# Tuning a minibinder against a Salmonella enterica cytoplasmic protein

Target, a cytoplasmic protein from Salmonella enterica: MRDIVTFSADNAGPEPDGIKIRPCKYAVAQTGYLVSAAEFEFVPLWRFYCLHCDRPVKLVMAQGQEPAHFMHVDNDLSDIAGTCPFVLKA

Starting binder, 83 residues: GPTITANFNPERKPGGIIIFVISVVIVDENGNEEVDQTRIDVSKVSRKEFMRELRKIAKKYPGSVKVRRTLRRAMRQYDRERQ

Co-folded model of the target and the binder:
Amino acid sequence: MRDIVTFSADNAGPEPDGIKIRPCKYAVAQTGYLVSAAEFEFVPLWRFYCLHCDRPVKLVMAQGQEPAHFMHVDNDLSDIAGTCPFVLKA
Amino acid sequence: GPTITANFNPERKPGGIIIFVISVVIVDENGNEEVDQTRIDVSKVSRKEFMRELRKIAKKYPGSVKVRRTLRRAMRQYDRERQ
């Protein structure tokens, strides 16, 4: 069972089986306004939501060559996979 | 094909100025996002002029249920603000 020896790192990925999450450039802030991840110099104490599916997203600041973005944070996104452009069925 | 959605938010400013901000967000197959935003000072436009602006947006995105729903919300809010 060679899979067991290499198993732990490969199976600890952030994506649930059958679901892939892509970063978003834009989200809706708790005020109802559309905002770009790029407009923030720091992470505010605000709530953000996906414009497409209304699920919560978090603001992630730029790191290296990865630009600032929003990411879906819910544990169960199966009901919107395939309808939200940032939550894909793998 | 691209995914299209929309956002509408009224901005209230001093002096009774109300700006409707209507944003259409277009996402391609690779996840790249573009925003087409329209800002309308509804304190200064007639209902006819406002409807003309909404029809321009609707013509630009003719197959989108979400855009149509968003424009309908904007029209209802315009009517509430201009009673």

The binder's first strand ran past target L51, H52, G32 and Y33. Its second brought V25 and V27 against a hydrophobic patch of target L34, L51, P85 and F86, while its third placed E33 and V35 beside target Y26. All structures and outcomes here were computed, with no experimental measurements. Swaps always refer to binder residues.

## Round 1: A6V+N7H

The A6V+N7H mutant was predicted to bind more avidly than the starting design and became the current lead. H7 kept asparagine's hydrogen bond to the target G32 backbone and added contact with target L34, whereas V6 made no lasting contact. Binder T5 and E33 also gained hydrogen bonds to target H52. The imidazole's mix of polar and flat surface plausibly helped, though neither swap was tested alone.

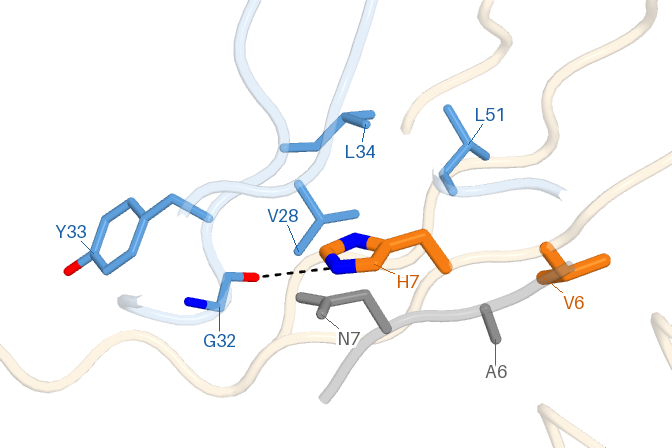
N7H and A6V near target G32, Y33, L34 and L51, with old side chains gray, new ones orange and target residues blue. These views use one predicted model apiece and draw its polar contacts as dashes; the text goes by what most predictions agree on, which may be fewer bonds.

## Round 2: N9K+E33V+V35Y

With N9K+E33V+V35Y, predicted engagement of the target waned sharply, and no reliable complex emerged. In the current lead, E33 hydrogen-bonded to target H52 and the K25 and Y26 backbone, and lay against F86. Valine has no polar side chain to offer, and tyrosine may have crowded target Y26.

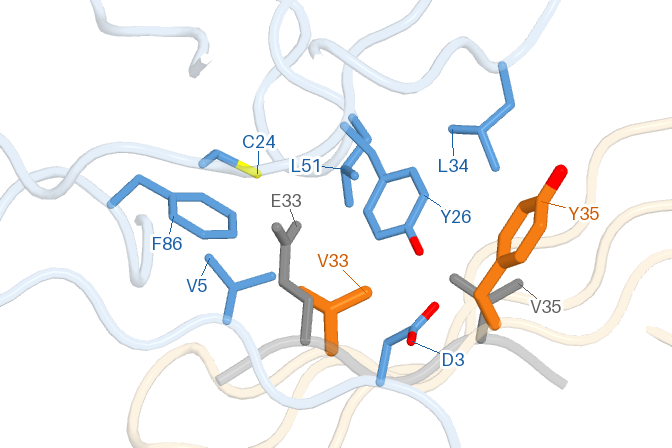
E33V and V35Y with target C24, Y26, L34 and F86.

## Round 3: E33Y+E34Q

E33Y+E34Q was predicted to be far looser than the current lead, with no dependable placement on the target. Binder E34 had lacked a consistent contact, so suspicion fell on replacing E33's flexible carboxylate with a bulky ring.

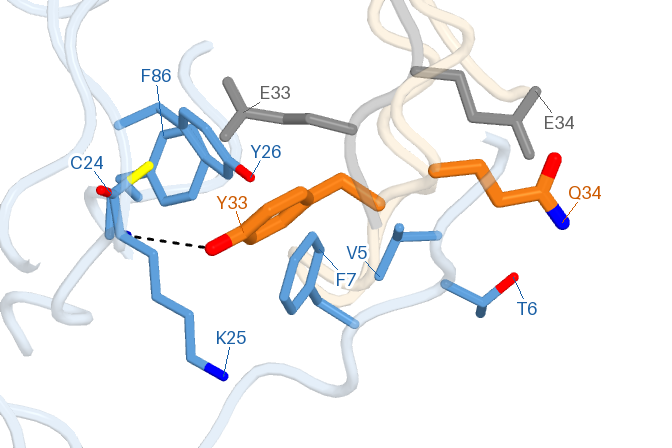
E33Y and E34Q with target C24, K25, Y26 and F86.

## Round 4: N9L+V25I

N9L+V25I left the binder about equally potent in the prediction, and the current lead stayed. L9 sat more fully against target G32 and Y33, while I25 kept target L51 but lost H52. Binder E33 also dropped its hydrogen bonds to target Y26 and H52, so either gains offset losses or those bonds were dispensable.

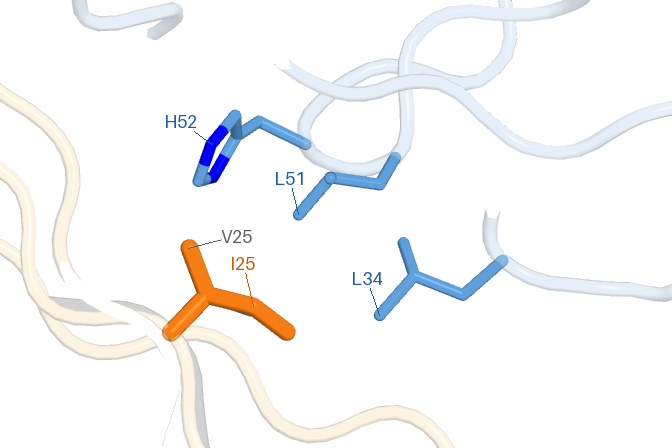
V25I with target L34, L51 and H52.

## Round 5: S23F+N30Y

Introducing S23F+N30Y lowered predicted affinity. F23 made fuller contact with target L34 than serine had, but Y30 lost the loop's backbone hydrogen bond to target R22, and binder E33 lost its bond to H52. The added hydrophobic contact apparently did not compensate.

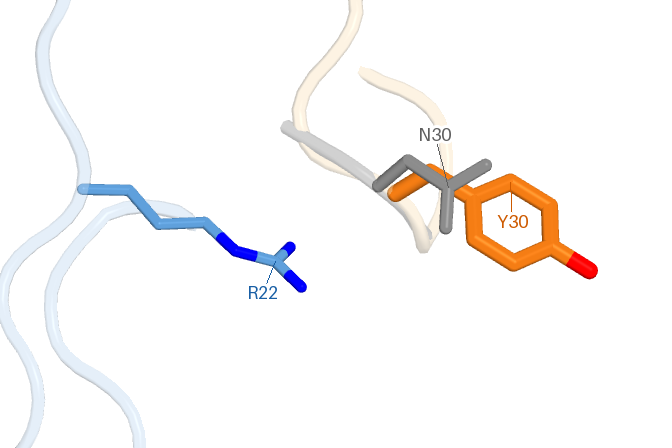
N30Y with target R22.

## Round 6: E11V+E33K+E34K

E11V+E33K+E34K strongly disfavored modelled binding, leaving the binder's position unresolved. E11 had rested against target Y33, and valine shortened that side chain. The lysines reversed the charge of the strand beside target K25, which may have caused repulsion.

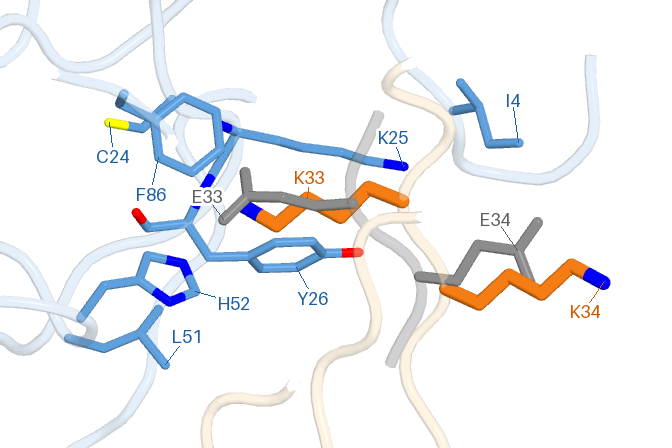
E33K and E34K, overlaid on the earlier design's pose, with target K25, Y26, H52 and F86.

## Round 7: H7Y+E11L+E33P

The H7Y+E11L+E33P mutant was expected to bind far less avidly, and it found no convincing binding mode. Proline lacks both a carboxylate and a backbone NH, making it a poor fit for a hydrogen-bonding strand. Tyrosine could also have disturbed H7's fit at target G32 and L34.

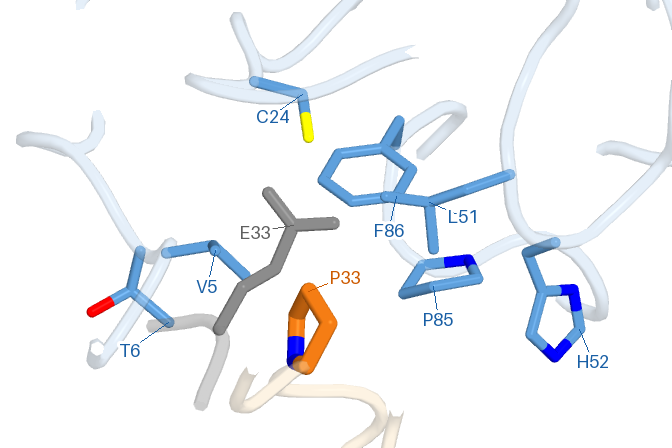
E33P with target C24, L51, H52 and F86.

## Round 8: N9S+E33Y

For N9S+E33Y, computed engagement fell steeply and the complex was uncertain. Binder N9 had only grazed target G32 and Y33. E33Y had now fared badly alongside different partner swaps, making it the likelier cause.

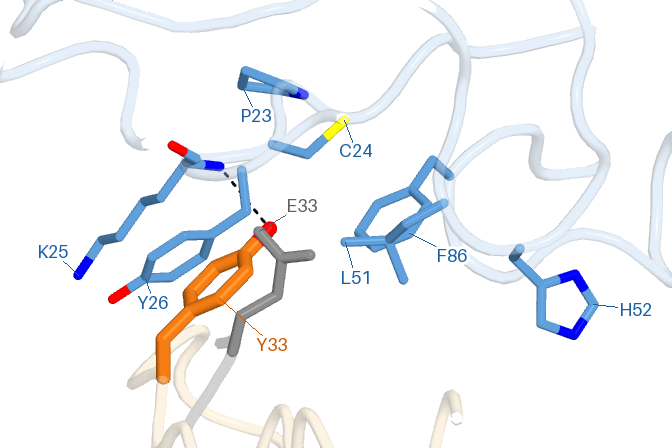
E33Y with target K25, Y26, H52 and F86.

## Round 9: N32R+E33Y

N32R+E33Y came out as likely much looser, again without a trustworthy placement. Binder N32 had no regular target contact to lose, which strengthened the inference that tyrosine could not stand in for E33.

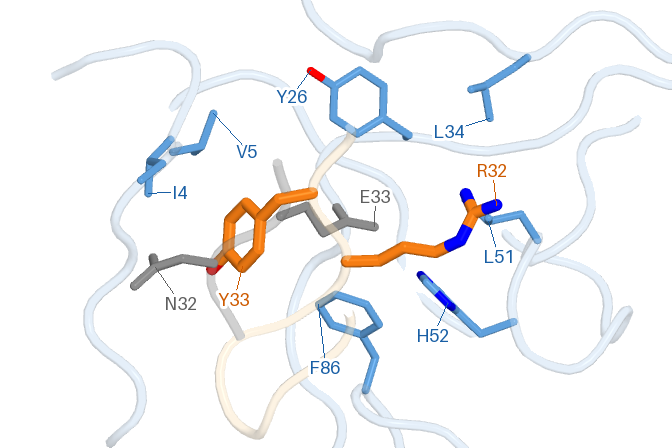
E33Y and N32R, overlaid on the earlier design's pose, with target Y26, L34, H52 and F86.

## Round 10: T5N+N30W+E33L

T5N+N30W+E33L rendered the binder much less potent in the model, with no credible complex. The swaps altered T5 beside target L51 and H52, the loop at target R22, and E33 together. Leucine could supply hydrophobic surface for target F86, but none of glutamate's polarity.

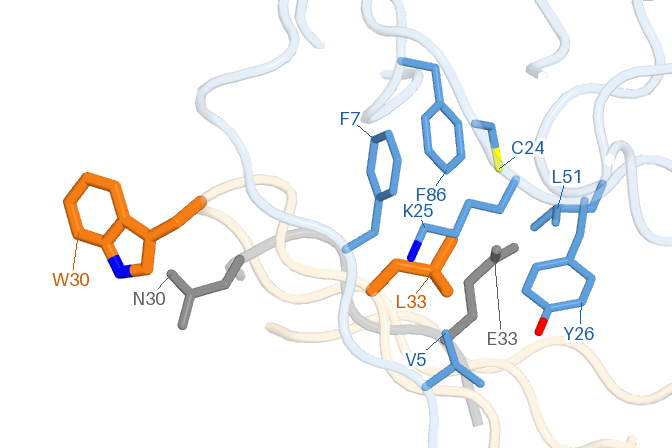
E33L and N30W with target C24, K25, Y26 and F86.

## Round 11: V27N+E34M

Introducing V27N+E34M cut predicted affinity drastically and left the docking unsettled. Binder V27 had nestled against target P85 and F86, while E34 had no stable contact. A polar amide probably suited that greasy surface poorly.

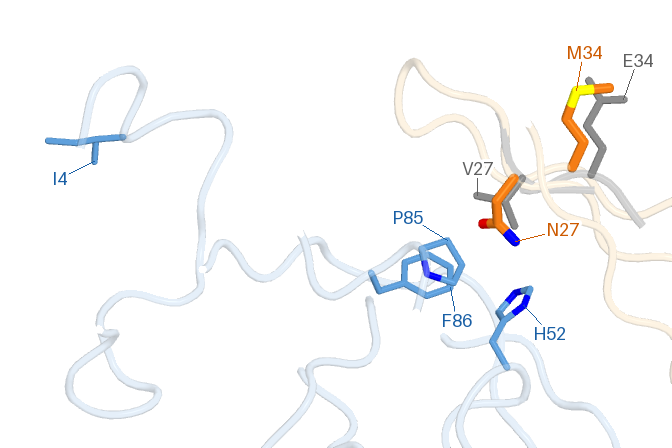
V27N and E34M with target H52, P85 and F86.

## Round 12: S23W+N32D

S23W+N32D weighed heavily against predicted binding, and the binder could not be reliably placed. S23 had only brushed target L34, and N32 had no steady partner, so lost contacts explained little. Tryptophan may simply have been too large.

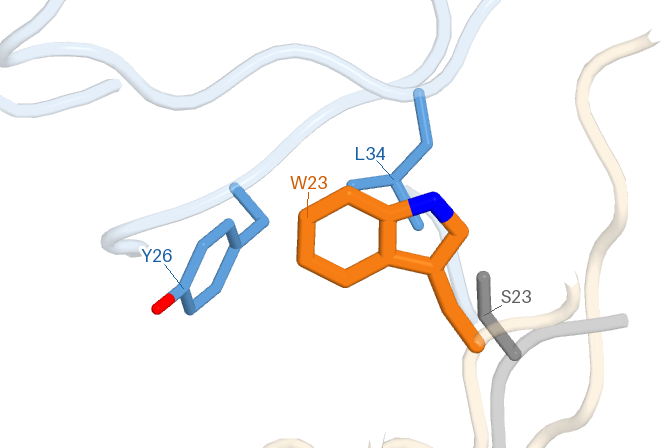
S23W with target Y26 and L34.

## Round 13: T3H+T5N+N9R

The T3H+T5N+N9R mutant was predicted to bind more avidly, and it took over as the current lead. H3 stayed against target P85. N5 added a hydrogen bond to the target L51 backbone while keeping the one to H52, and R9 reached the target T31 backbone while lying along G32 and Y33. Binder H7 also picked up target Y33 and L51. The new backbone bonds offered a plausible explanation, but the credit belonged to the set.

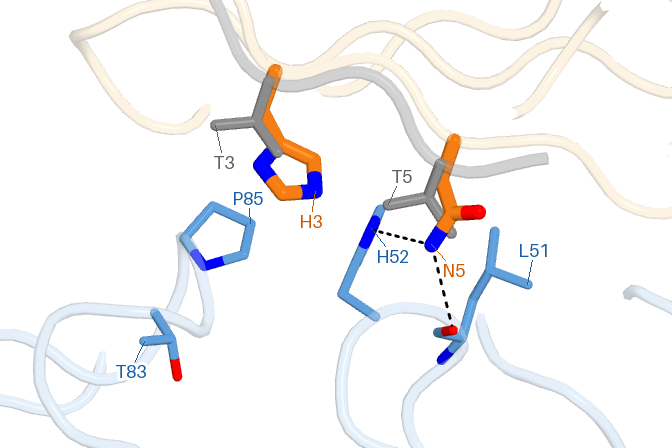
T5N and T3H with target L51, H52, T83 and P85.

## Round 14: H7M+V27W

With H7M+V27W, modelled engagement dropped dramatically and no clear binding mode remained. H7 had bonded to target G32 and touched Y33, L34 and L51, and methionine lacked its polar ring. Tryptophan may also have overfilled V27's place at target P85 and F86.

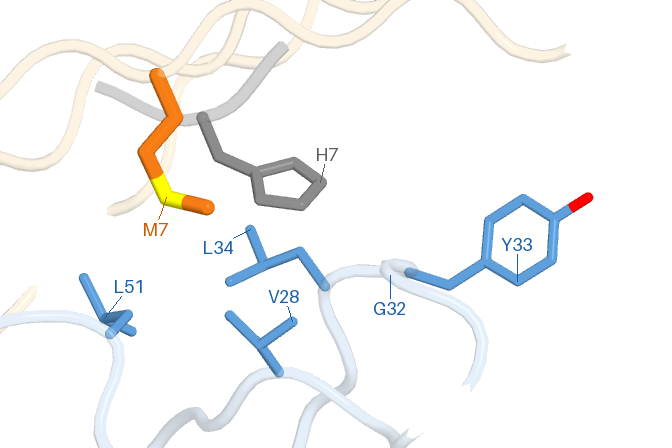
H7M with target V28, G32, Y33, L34 and L51.

## Round 15: V27I+V35E

V27I+V35E was likely far looser by prediction, with an unreliable complex. Isoleucine added just one carbon beside target P85 and F86, whereas glutamate put a charge where valine had met target Y26. The charge looked the harsher change, but a tight size limit at binder position 27 was also possible.

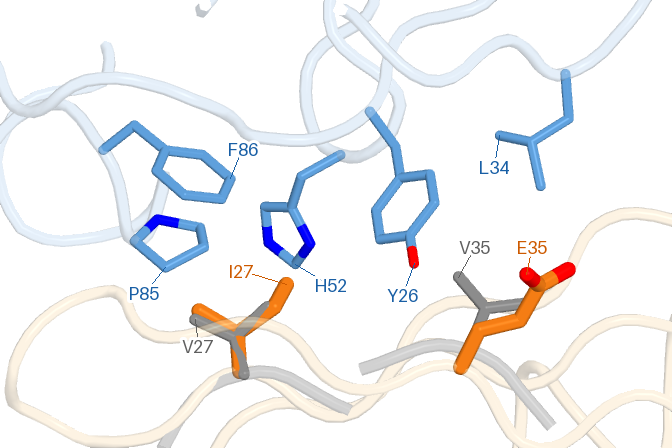
V27I and V35E with target Y26, L34, P85 and F86.

## Round 16: V25I+E33D

V25I+E33D made the binder far less potent in the computation. D33 retained backbone bonds to target K25 and Y26, and binder E34 gained a salt bridge to K25. Both swapped residues lost target H52, but similar losses had been tolerated in round 4, so the contacts did not explain the size of the drop. Since that round also included V25I, the shorter aspartate was the stronger suspect.

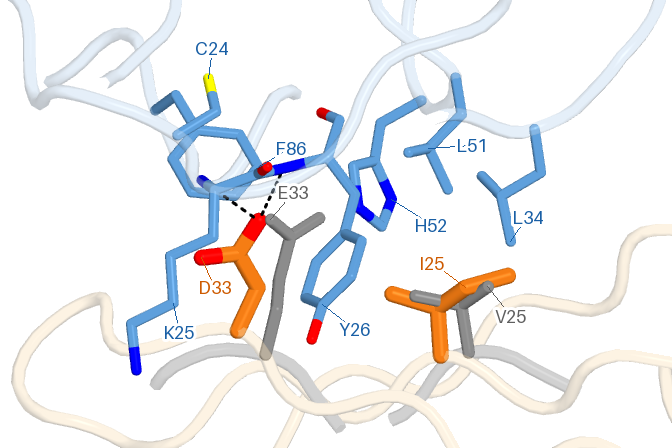
E33D and V25I with target K25, Y26, L51, H52 and F86.

## Round 17: H3K+E29P

Introducing H3K+E29P reduced expected affinity. K3 kept target P85 and added hydrogen bonds to the G82 and T83 backbone, while P29 preserved the backbone bond to target R22. The contacts gave no reason for the decline, though proline may have strained the loop.

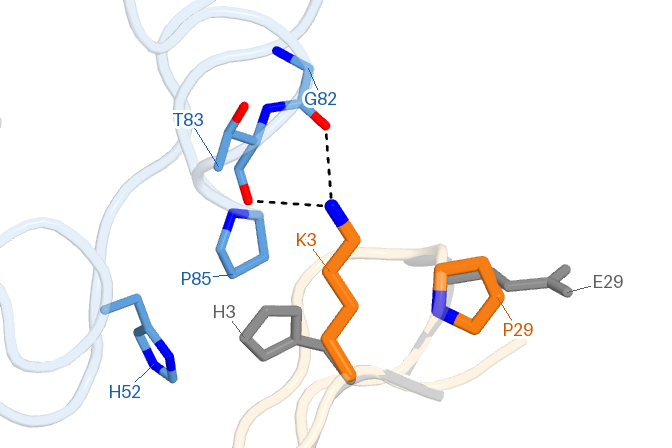
H3K and E29P with target H52, G82, T83 and P85.

## Round 18: S23N+E29K

S23N+E29K favored predicted binding and became the current lead. N23 settled against target L34, which serine had only skimmed, and K29 kept the backbone bond to target R22. Asparagine may have filled the gap without an aromatic ring's bulk, although its effect could not be separated from the charge reversal.

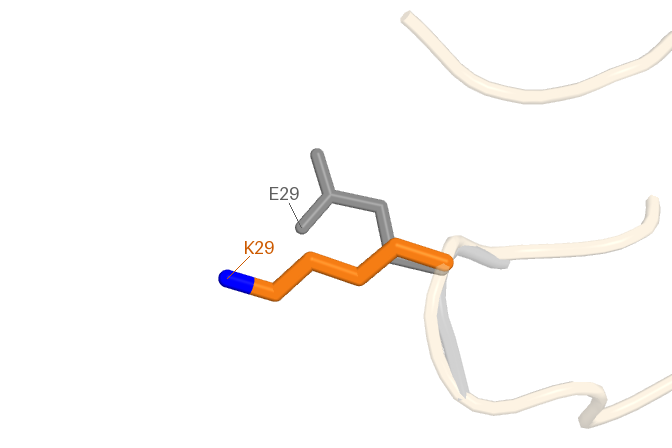
E29K, with no target residue near enough to be drawn.

## The best design and what the target wants

The best design carried T3H+T5N+A6V+N7H+N9R+S23N+E29K, from rounds 1, 13 and 18. It was predicted to bind far better than the start, with a confidently modelled interface.

Final binder: GPHINVHFRPERKPGGIIIFVINVVIVDKNGNEEVDQTRIDVSKVSRKEFMRELRKIAKKYPGSVKVRRTLRRAMRQYDRERQ

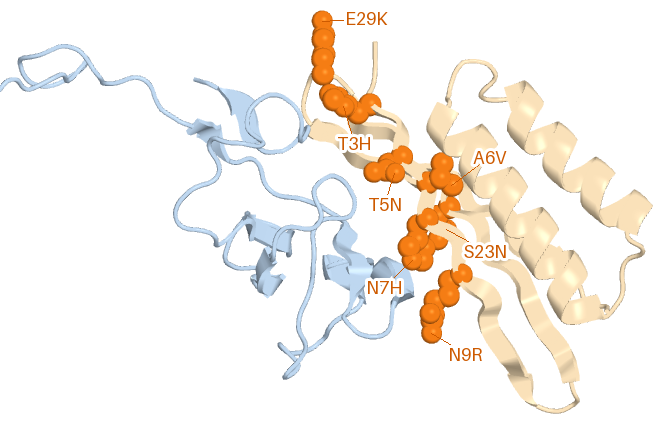
The whole final complex, with the target pale blue, the binder pale orange and side chains that differ from the start as orange spheres.

Along the binder's first strand, the predictions favored polar side chains that both hydrogen-bond to the target backbone and cover nearby surface: N5 at target L51, H7 at G32 and R9 at T31, with H3 resting on P85. They favored compact hydrophobics at binder positions 25, 27 and 35, facing target L51, P85, F86 and Y26. A modest asparagine suited binder position 23, and the loop at 29 and 30 held target R22 through its backbone.

The most consistent preference was glutamate at binder position 33. Every variant replacing it, even with aspartate, fared far worse, although each carried other swaps. With the same caveat, the predictions argued against aromatics at binder positions 23 and 30, replacing H7 or V27, a charge at 35 and proline at 29.